User: What is the target, and where does the binder sit?

Model: The target is the iron donor protein CyaY from Myxococcia. The binder, a nanobody, is modelled against a patch made mostly of strands and loops, where arginines lie beside hydrophobic side chains. All structures and effects on binding here come from computation, not experiment.

User: Here is the target: MEEKVYRQLVDQAFARIDAAFEDADPDLAESALSQGTLTVTFNNRLRLIISPQTPVRQIWVAFRDRAWHLDHQADTGSWVDDRGQGVELYRLVEQLAHEQAGLQIRV

And the starting nanobody: QVQLQESGGGLVQAGGSLRLSCAASGTFSIIHFMGWYRQAPGKERELVAGILRDGRIIYADSVKGRFTISRDNAKNTVYLQMNSLKPEDTAVYYCAVMGIAADSDGVPDIYWGQGTQVTVSS

Predicted starting complex, target first:
């Protein structure tokens, strides 16, 4: 994948996630972009960290003691972990927002 | 709060070498990732080299074969050996850790150093 294409896909993914929290109650969760990293802070003070990793053409996600390295799936437009665990970026964000803050968001 | 401090930057002729070091003022209970980023004026910060929690090492294509990342496990210190430097390597180099600091109540974050300037003259 060319770096320009990868960058466009990451920008689209980050904009999509940021928009989902823009419509949500900011007292429950808030997203912020800084230095290329997207952070979602939940009202329990836990953070979801979402970072591009250009050399491997991945998006990396960390939450608590877990981390995922996600590959883009051109046929679905999804981002799926590289360890075959079936973890997908947008569903993970929805799940964590619900579990941590009681939010029902659609990414 | 844990702070990262880079050292080893400077001015060097093309073809030369530099070794960067990054030291932490505290400890991490979990390190998901540690590594080096760089940022040239007017450009976005980009990953140069990193070590993942499972021990996998990654490099940007532009530095493969020239740069070597290593770590001192006992001191949580990460190094970047930069050989065969080129003018396009000129940037501010940042140490970064994505993880959980021991004093953070289990809250993950990304920690950045203040940066060290590397300037490669032709």
């Amino acid at each position: 994948m060319e770096e320009k294409v990868y960058r466009q896909l990451v920008d689209q993914a980050f904009a999509r996630i940021d928009a989902a929290f823009e419509d949500a109650d900011p007292d429950l969760a808030e997203s912020a972009l800084s230095q290329g990293t997207l952070t979602v802070t939940f009202n329990n003070r836990l953070r979801l960290i979402i970072s591009p990793q250009t050399p491997v053409r991945q998006i990396w996600v960390a939450f608590r003691d877990r981390a995922w390295h996600l590959d883009h799936q051109a046929d679905t437009g999804s981002w799926v972990d590289d360890r075959g665990q079936g973890v997908e970026l947008y569903r993970l964000v929805e799940q964590l927002a619900h579990e941590q803050a009681g939010l029902q968001i659609r990414v | 709060q844990v702070q990262l401090q880079e050292s080893g930057g400077g001015l060097v002729q093309a073809g030369g070498s530099l070794r960067l070091s990054c030291a932490a003022s505290g400890t991490f209970s979990i390190i998901h990732f540690m590594g080096w980023y760089r940022q040239a004026p007017g450009k976005e910060r980009e990953l140069v080299a990193g070590i993942l929690r499972d021990g996998r090492i990654i490099y940007a294509d532009s530095v493969k074969g020239r740069f070597t990342i290593s770590r001192d496990n006992a001191k949580n210190t990460v190094y970047l050996q930069m050989n065969s430097l080129k003018p396009e390597d000129t940037a501010v180099y940042y140490c970064a850790v994505m993880g959980i600091a021991a004093d953070s109540d289990g809250v993950p974050d990304i920690y950045w150093g203040q940066g060290t300037q590397v300037t490669v003259s032709s």

Numbering is sequential along each chain, not by an antibody scheme. What does Ile100 to His in the binder's CDR3 do?

Model: It is predicted to be very harmful. Ile100 rests against target Arg64, probably suiting the hydrocarbon part of that residue better than a polar ring would. The mutant cannot be placed reliably, so that explanation is tentative.

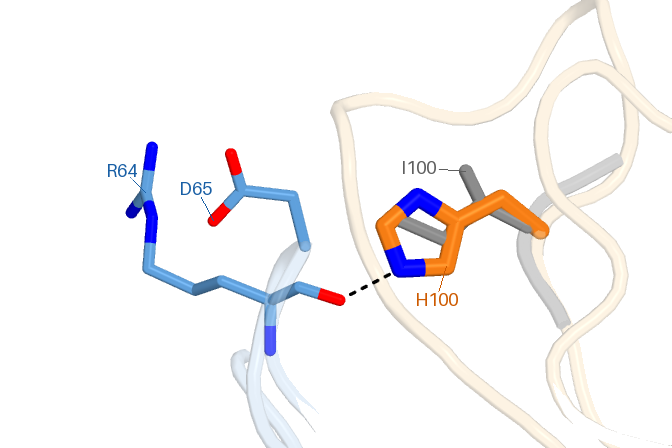
Ile100 to His near target Arg64 and Asp65, with the old side chain gray, the new one orange and target residues blue. In every panel, a dashed line is a polar contact in that particular model; some don't hold up in repeat predictions, and the text doesn't count them.

User: What about Asp109 to Met with Ile110 to Arg?

Model: This CDR3 pair is predicted to be very harmful, and gives no dependable structure. Met cannot keep Asp109's salt bridge to target Arg47, while Arg brings positive charge where Ile110 grazes target Thr37 and Ile49. Either could be responsible.

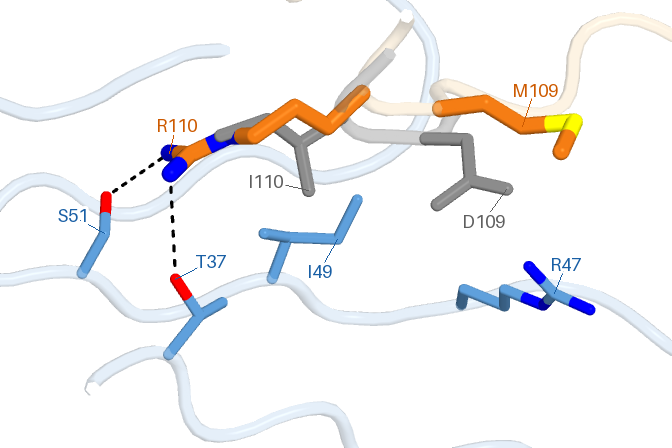
Asp109 to Met and Ile110 to Arg near target Thr37, Arg47 and Ile49.

User: And Ile100 to Tyr?

Model: Tyr is predicted to be harmful, though less so than His. The binder's placement is again uncertain, but the two results suggest that rings fit poorly beside target Arg64.

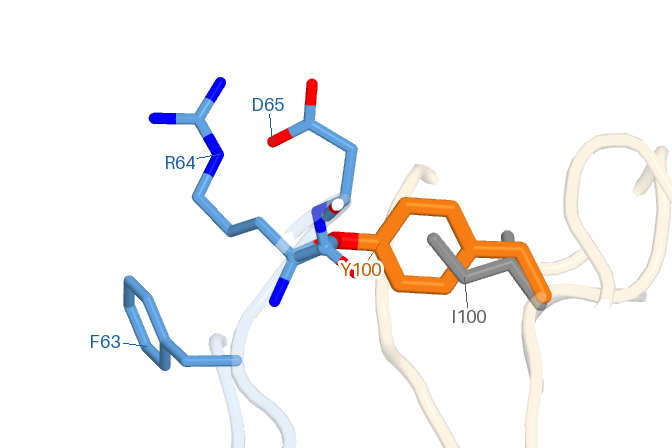
Ile100 to Tyr near target Phe63, Arg64 and Asp65.

User: How does Tyr59 to Asp in CDR2 fare?

Model: It is predicted to be harmless, with no gain, so the starting design remains the incumbent. Both side chains only skim target Pro55. Salt bridges from binder Asp54 and Arg56 to target Arg83 and Asp82 disappear, suggesting that they contribute little.

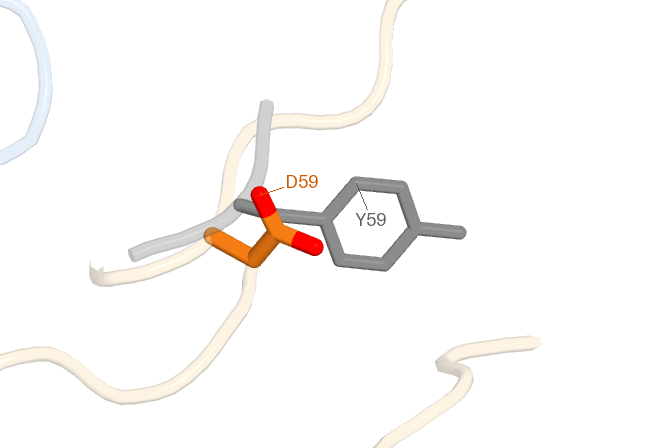
Tyr59 to Asp, with no target residue near enough to draw.

User: What about Val107 to Ser in CDR3?

Model: This substitution is predicted to be helpful, and the mutant becomes the incumbent. Val lies against target Leu46 and Arg47; Ser keeps the Leu46 contact and hydrogen bonds to the Arg47 backbone. Binder Pro108 also gains a backbone hydrogen bond to Arg47 and contact with target Ala62. A small polar residue may let the loop settle against the strand.

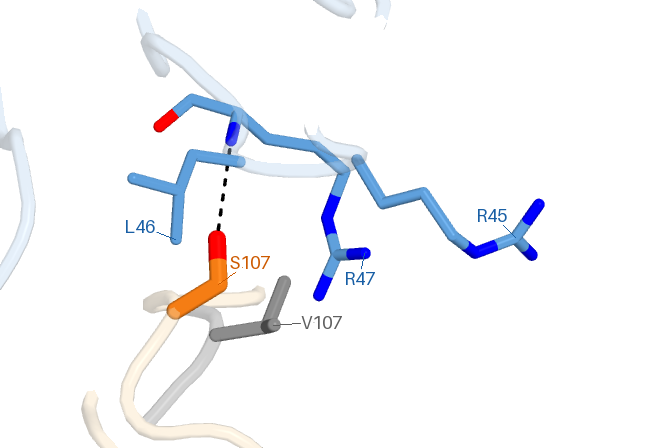
Val107 to Ser near target Arg45, Leu46 and Arg47.

User: And Ser107 to Tyr?

Model: That is predicted to be very harmful. The ring lies against target Arg45 and Leu46, but both new hydrogen bonds to target Arg47 vanish. Its bulk probably holds the loop away.

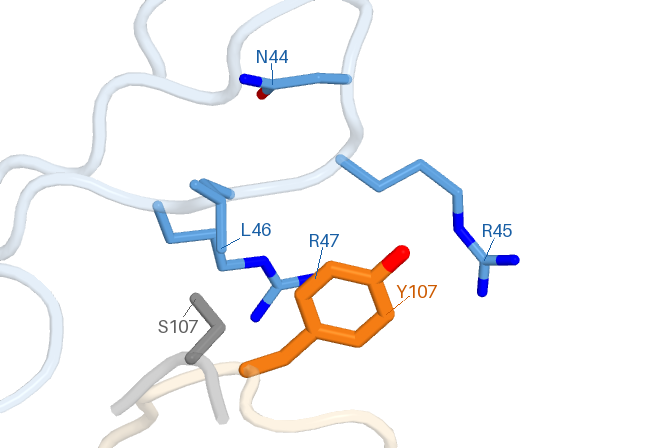
Ser107 to Tyr near target Arg45, Leu46 and Arg47.

User: What does Tyr59 to Thr do?

Model: The predicted effect is neutral, and Tyr stays. Thr likewise hardly reaches target Pro55, so this position seems peripheral.

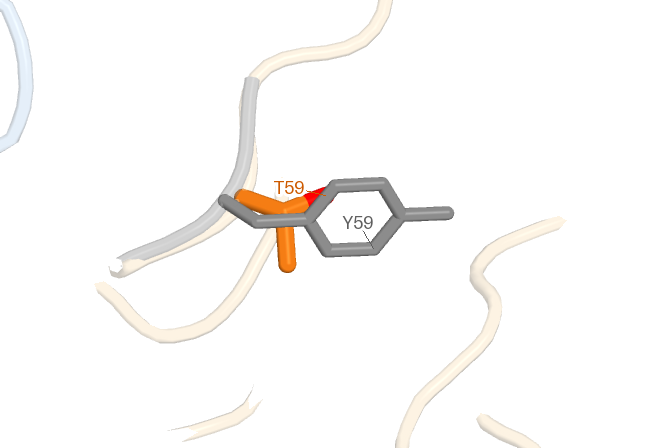
Tyr59 to Thr, with no target residue close enough to show.

User: How about Met34 to Glu in CDR1 with Gly106 to Gln in CDR3?

Model: Together they are predicted to be helpful, and both enter the incumbent. Position 34 makes no consistent target contact before or after. Gly106 only brushes target Arg64, whereas Gln's amide reaches it with a hydrogen bond. That is a plausible contribution, but neither substitution is tested alone.

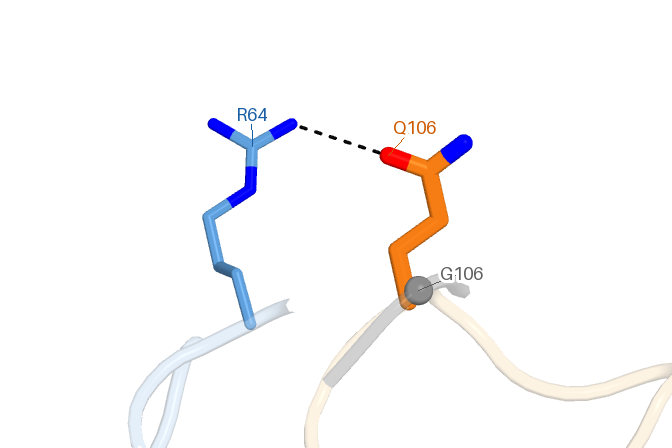
Gly106 to Gln near target Arg64.

User: And Met98 to Phe in CDR3?

Model: Phe is predicted to be harmful. It keeps Met's contact with target Ala62 and also meets target Ile49, so the contacts do not explain the loss. Perhaps a flexible chain fits better than a rigid ring.

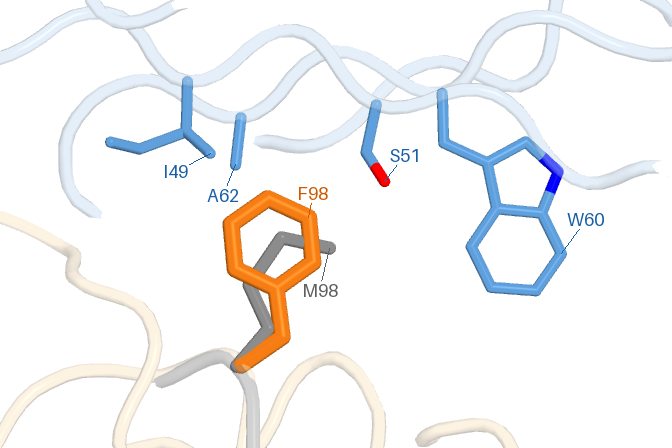
Met98 to Phe near target Ile49, Trp60 and Ala62.

User: What about Arg56 to Lys, Ser107 to Thr, Pro108 to Gln and Asp109 to Arg together?

Model: The combination is predicted to be very harmful. In CDR2, Lys56 loses Arg's links to target His69 and Asp82. In CDR3, positions 107 and 108 lose their hydrogen bonds to target Arg47, and Arg109 replaces the salt bridge to it with a like charge. Disruption around Arg47 is a likely cause, though the blame cannot be apportioned.

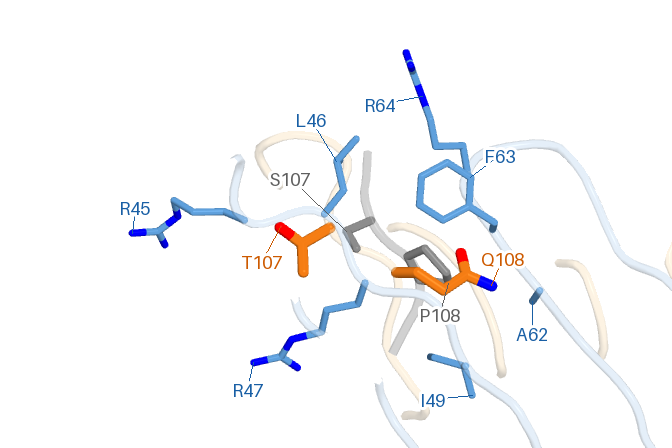
Ser107 to Thr and Pro108 to Gln near target Leu46, Arg47, Ile49 and Ala62.

User: And Pro108 to Ala alone?

Model: Ala is predicted to be helpful and joins the incumbent. Pro contacts target Ile49, Ala62 and Phe63 and hydrogen bonds to Arg47; Ala instead rests on target Arg64. Elsewhere, binder Arg45 gains a hydrogen bond to target Gln35 and binder Ile100 reaches target Asp65, while CDR2 loses its links to target His69 and Asp82. Removing proline's constraint may let the binder reseat, but these trades give no clear explanation.

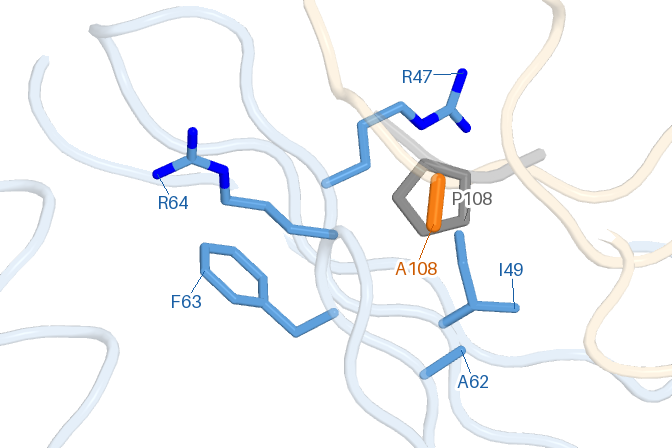
Pro108 to Ala near target Arg47, Ala62, Phe63 and Arg64.

User: What does His32 to Phe in CDR1 do?

Model: It is predicted to be very harmful. Phe keeps His's packing against target Ala62, Asp65, Arg66 and Ala67, but its ring cannot make the hydrogen bond to the Arg64 backbone. Binder Arg53 also loses its hydrogen bond to the backbone of target Asp65.

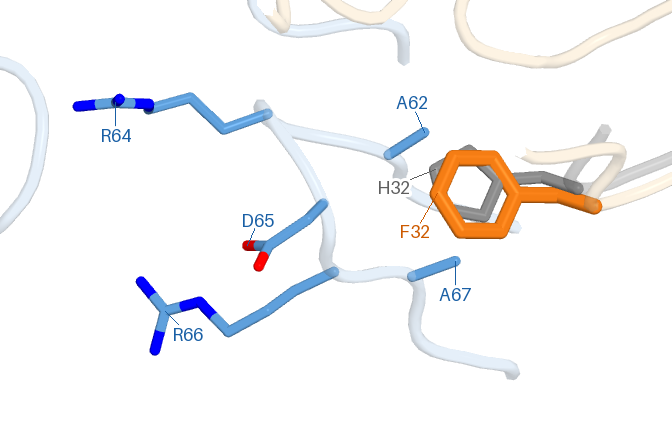
His32 to Phe near target Arg64, Asp65 and Arg66.

User: And His32 to Phe with Gln106 to Gly?

Model: This mutant, too, is predicted to be very harmful. The same hydrogen bonds go missing. Gln106 only grazes target Leu46 and Arg64 in the incumbent, and Gly still grazes Arg64, so Phe32 seems enough to account for the damage.

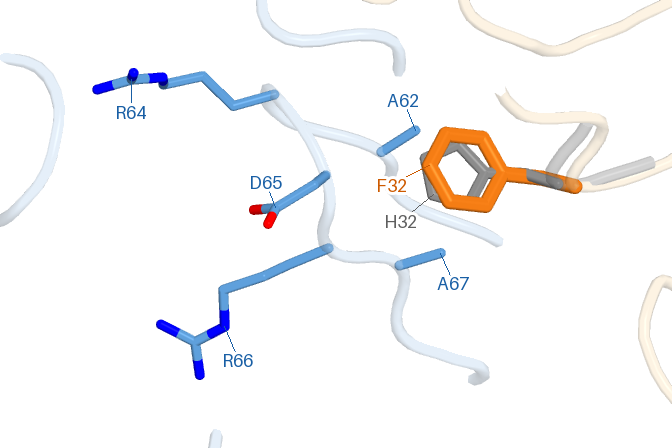
His32 to Phe in the double mutant, near target Arg64, Asp65 and Arg66.

User: How about Phe33 to Leu in CDR1?

Model: Leu is predicted to be harmless but no better, so the incumbent stands. Both residues lean on target Trp60, which apparently accepts a hydrophobic partner without a ring.

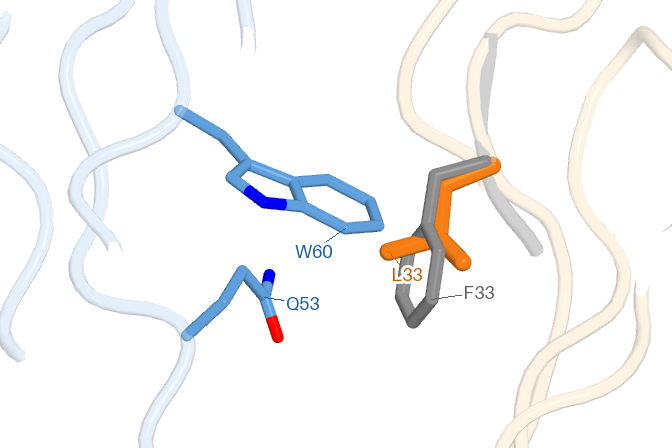
Phe33 to Leu near target Gln53 and Trp60.

User: And His32 to Tyr?

Model: Tyr is predicted to be very harmful. It retains His's packing and hydrogen bond to the target Arg64 backbone, even adding bonds to the Asp65 and Arg66 backbones. Yet, as with Phe, binder Arg53 loses its hold on target Asp65. Hydrogen bonding at position 32 therefore seems insufficient; the larger rings may displace neighbouring contacts.

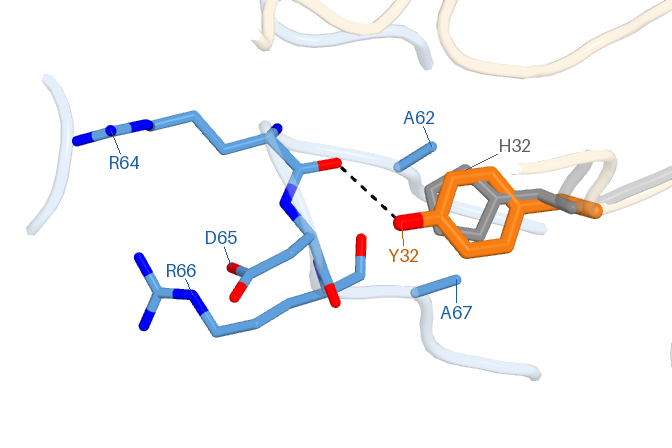
His32 to Tyr near target Arg64, Asp65 and Arg66.

User: What about Phe33 to Leu, Ile100 to Val, Asp105 to Gly and Ile110 to Leu together?

Model: The set is predicted to be helpful, and all four are kept. Leu33 stays on target Trp60. In CDR3, Val100 keeps target Arg64 but leaves Asp65, position 105 still scarcely meets target Leu46, and Leu110 settles against target Thr37, which Ile only brushes. Leu33 alone is neutral, suggesting that the CDR3 substitutions matter, but none is isolated.

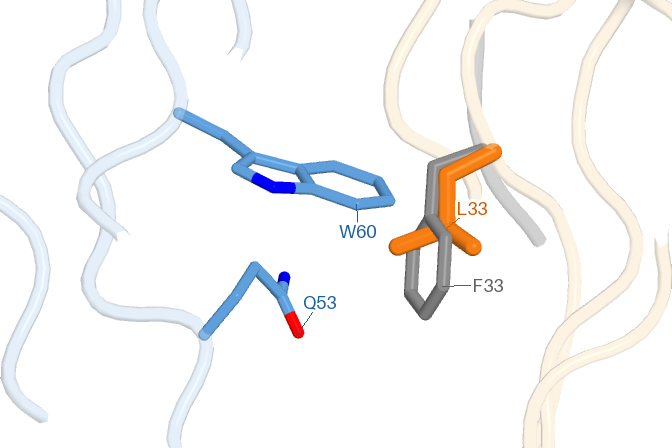
Phe33 to Leu in the combined mutant, near target Gln53 and Trp60.

User: Which design is best overall?

Model: That last mutant, which is predicted to bind far better than the start. It carries Leu33, Glu34, Val100, Gly105, Gln106, Ser107, Ala108 and Leu110.

Its sequence is: QVQLQESGGGLVQAGGSLRLSCAASGTFSIIHLEGWYRQAPGKERELVAGILRDGRIIYADSVKGRFTISRDNAKNTVYLQMNSLKPEDTAVYYCAVMGVAADSGQSADLYWGQGTQVTVSS

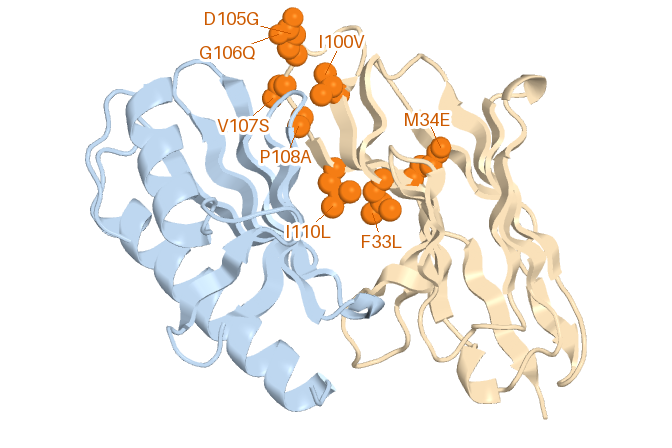
The final complex, with the target pale blue, the binder pale orange and side chains that differ from the start as orange spheres.

User: What does this target want from a binder?

Model: The predictions favor a CDR3 that fits closely around target Arg47, with a small hydrogen-bonding Ser107, a compact Ala108 and an acidic Asp109. Along the target stretch from Ala62 to Ala67, they favor binder His32, flexible Met98 and aliphatic Ile or Val at 100, with Arg53 bonded to the target backbone. Binder Gln106 and Leu110 meet target Arg64 and Thr37, though their support comes only from combinations. Target Trp60 is covered by hydrophobic binder residues: Leu52, Ile58 and either Phe or Leu at 33.

Binder position 59 appears tolerant. The predictions argue against larger rings at 32, against rings at 98, 100 or 107 and, less certainly, against positive charge near target Arg47.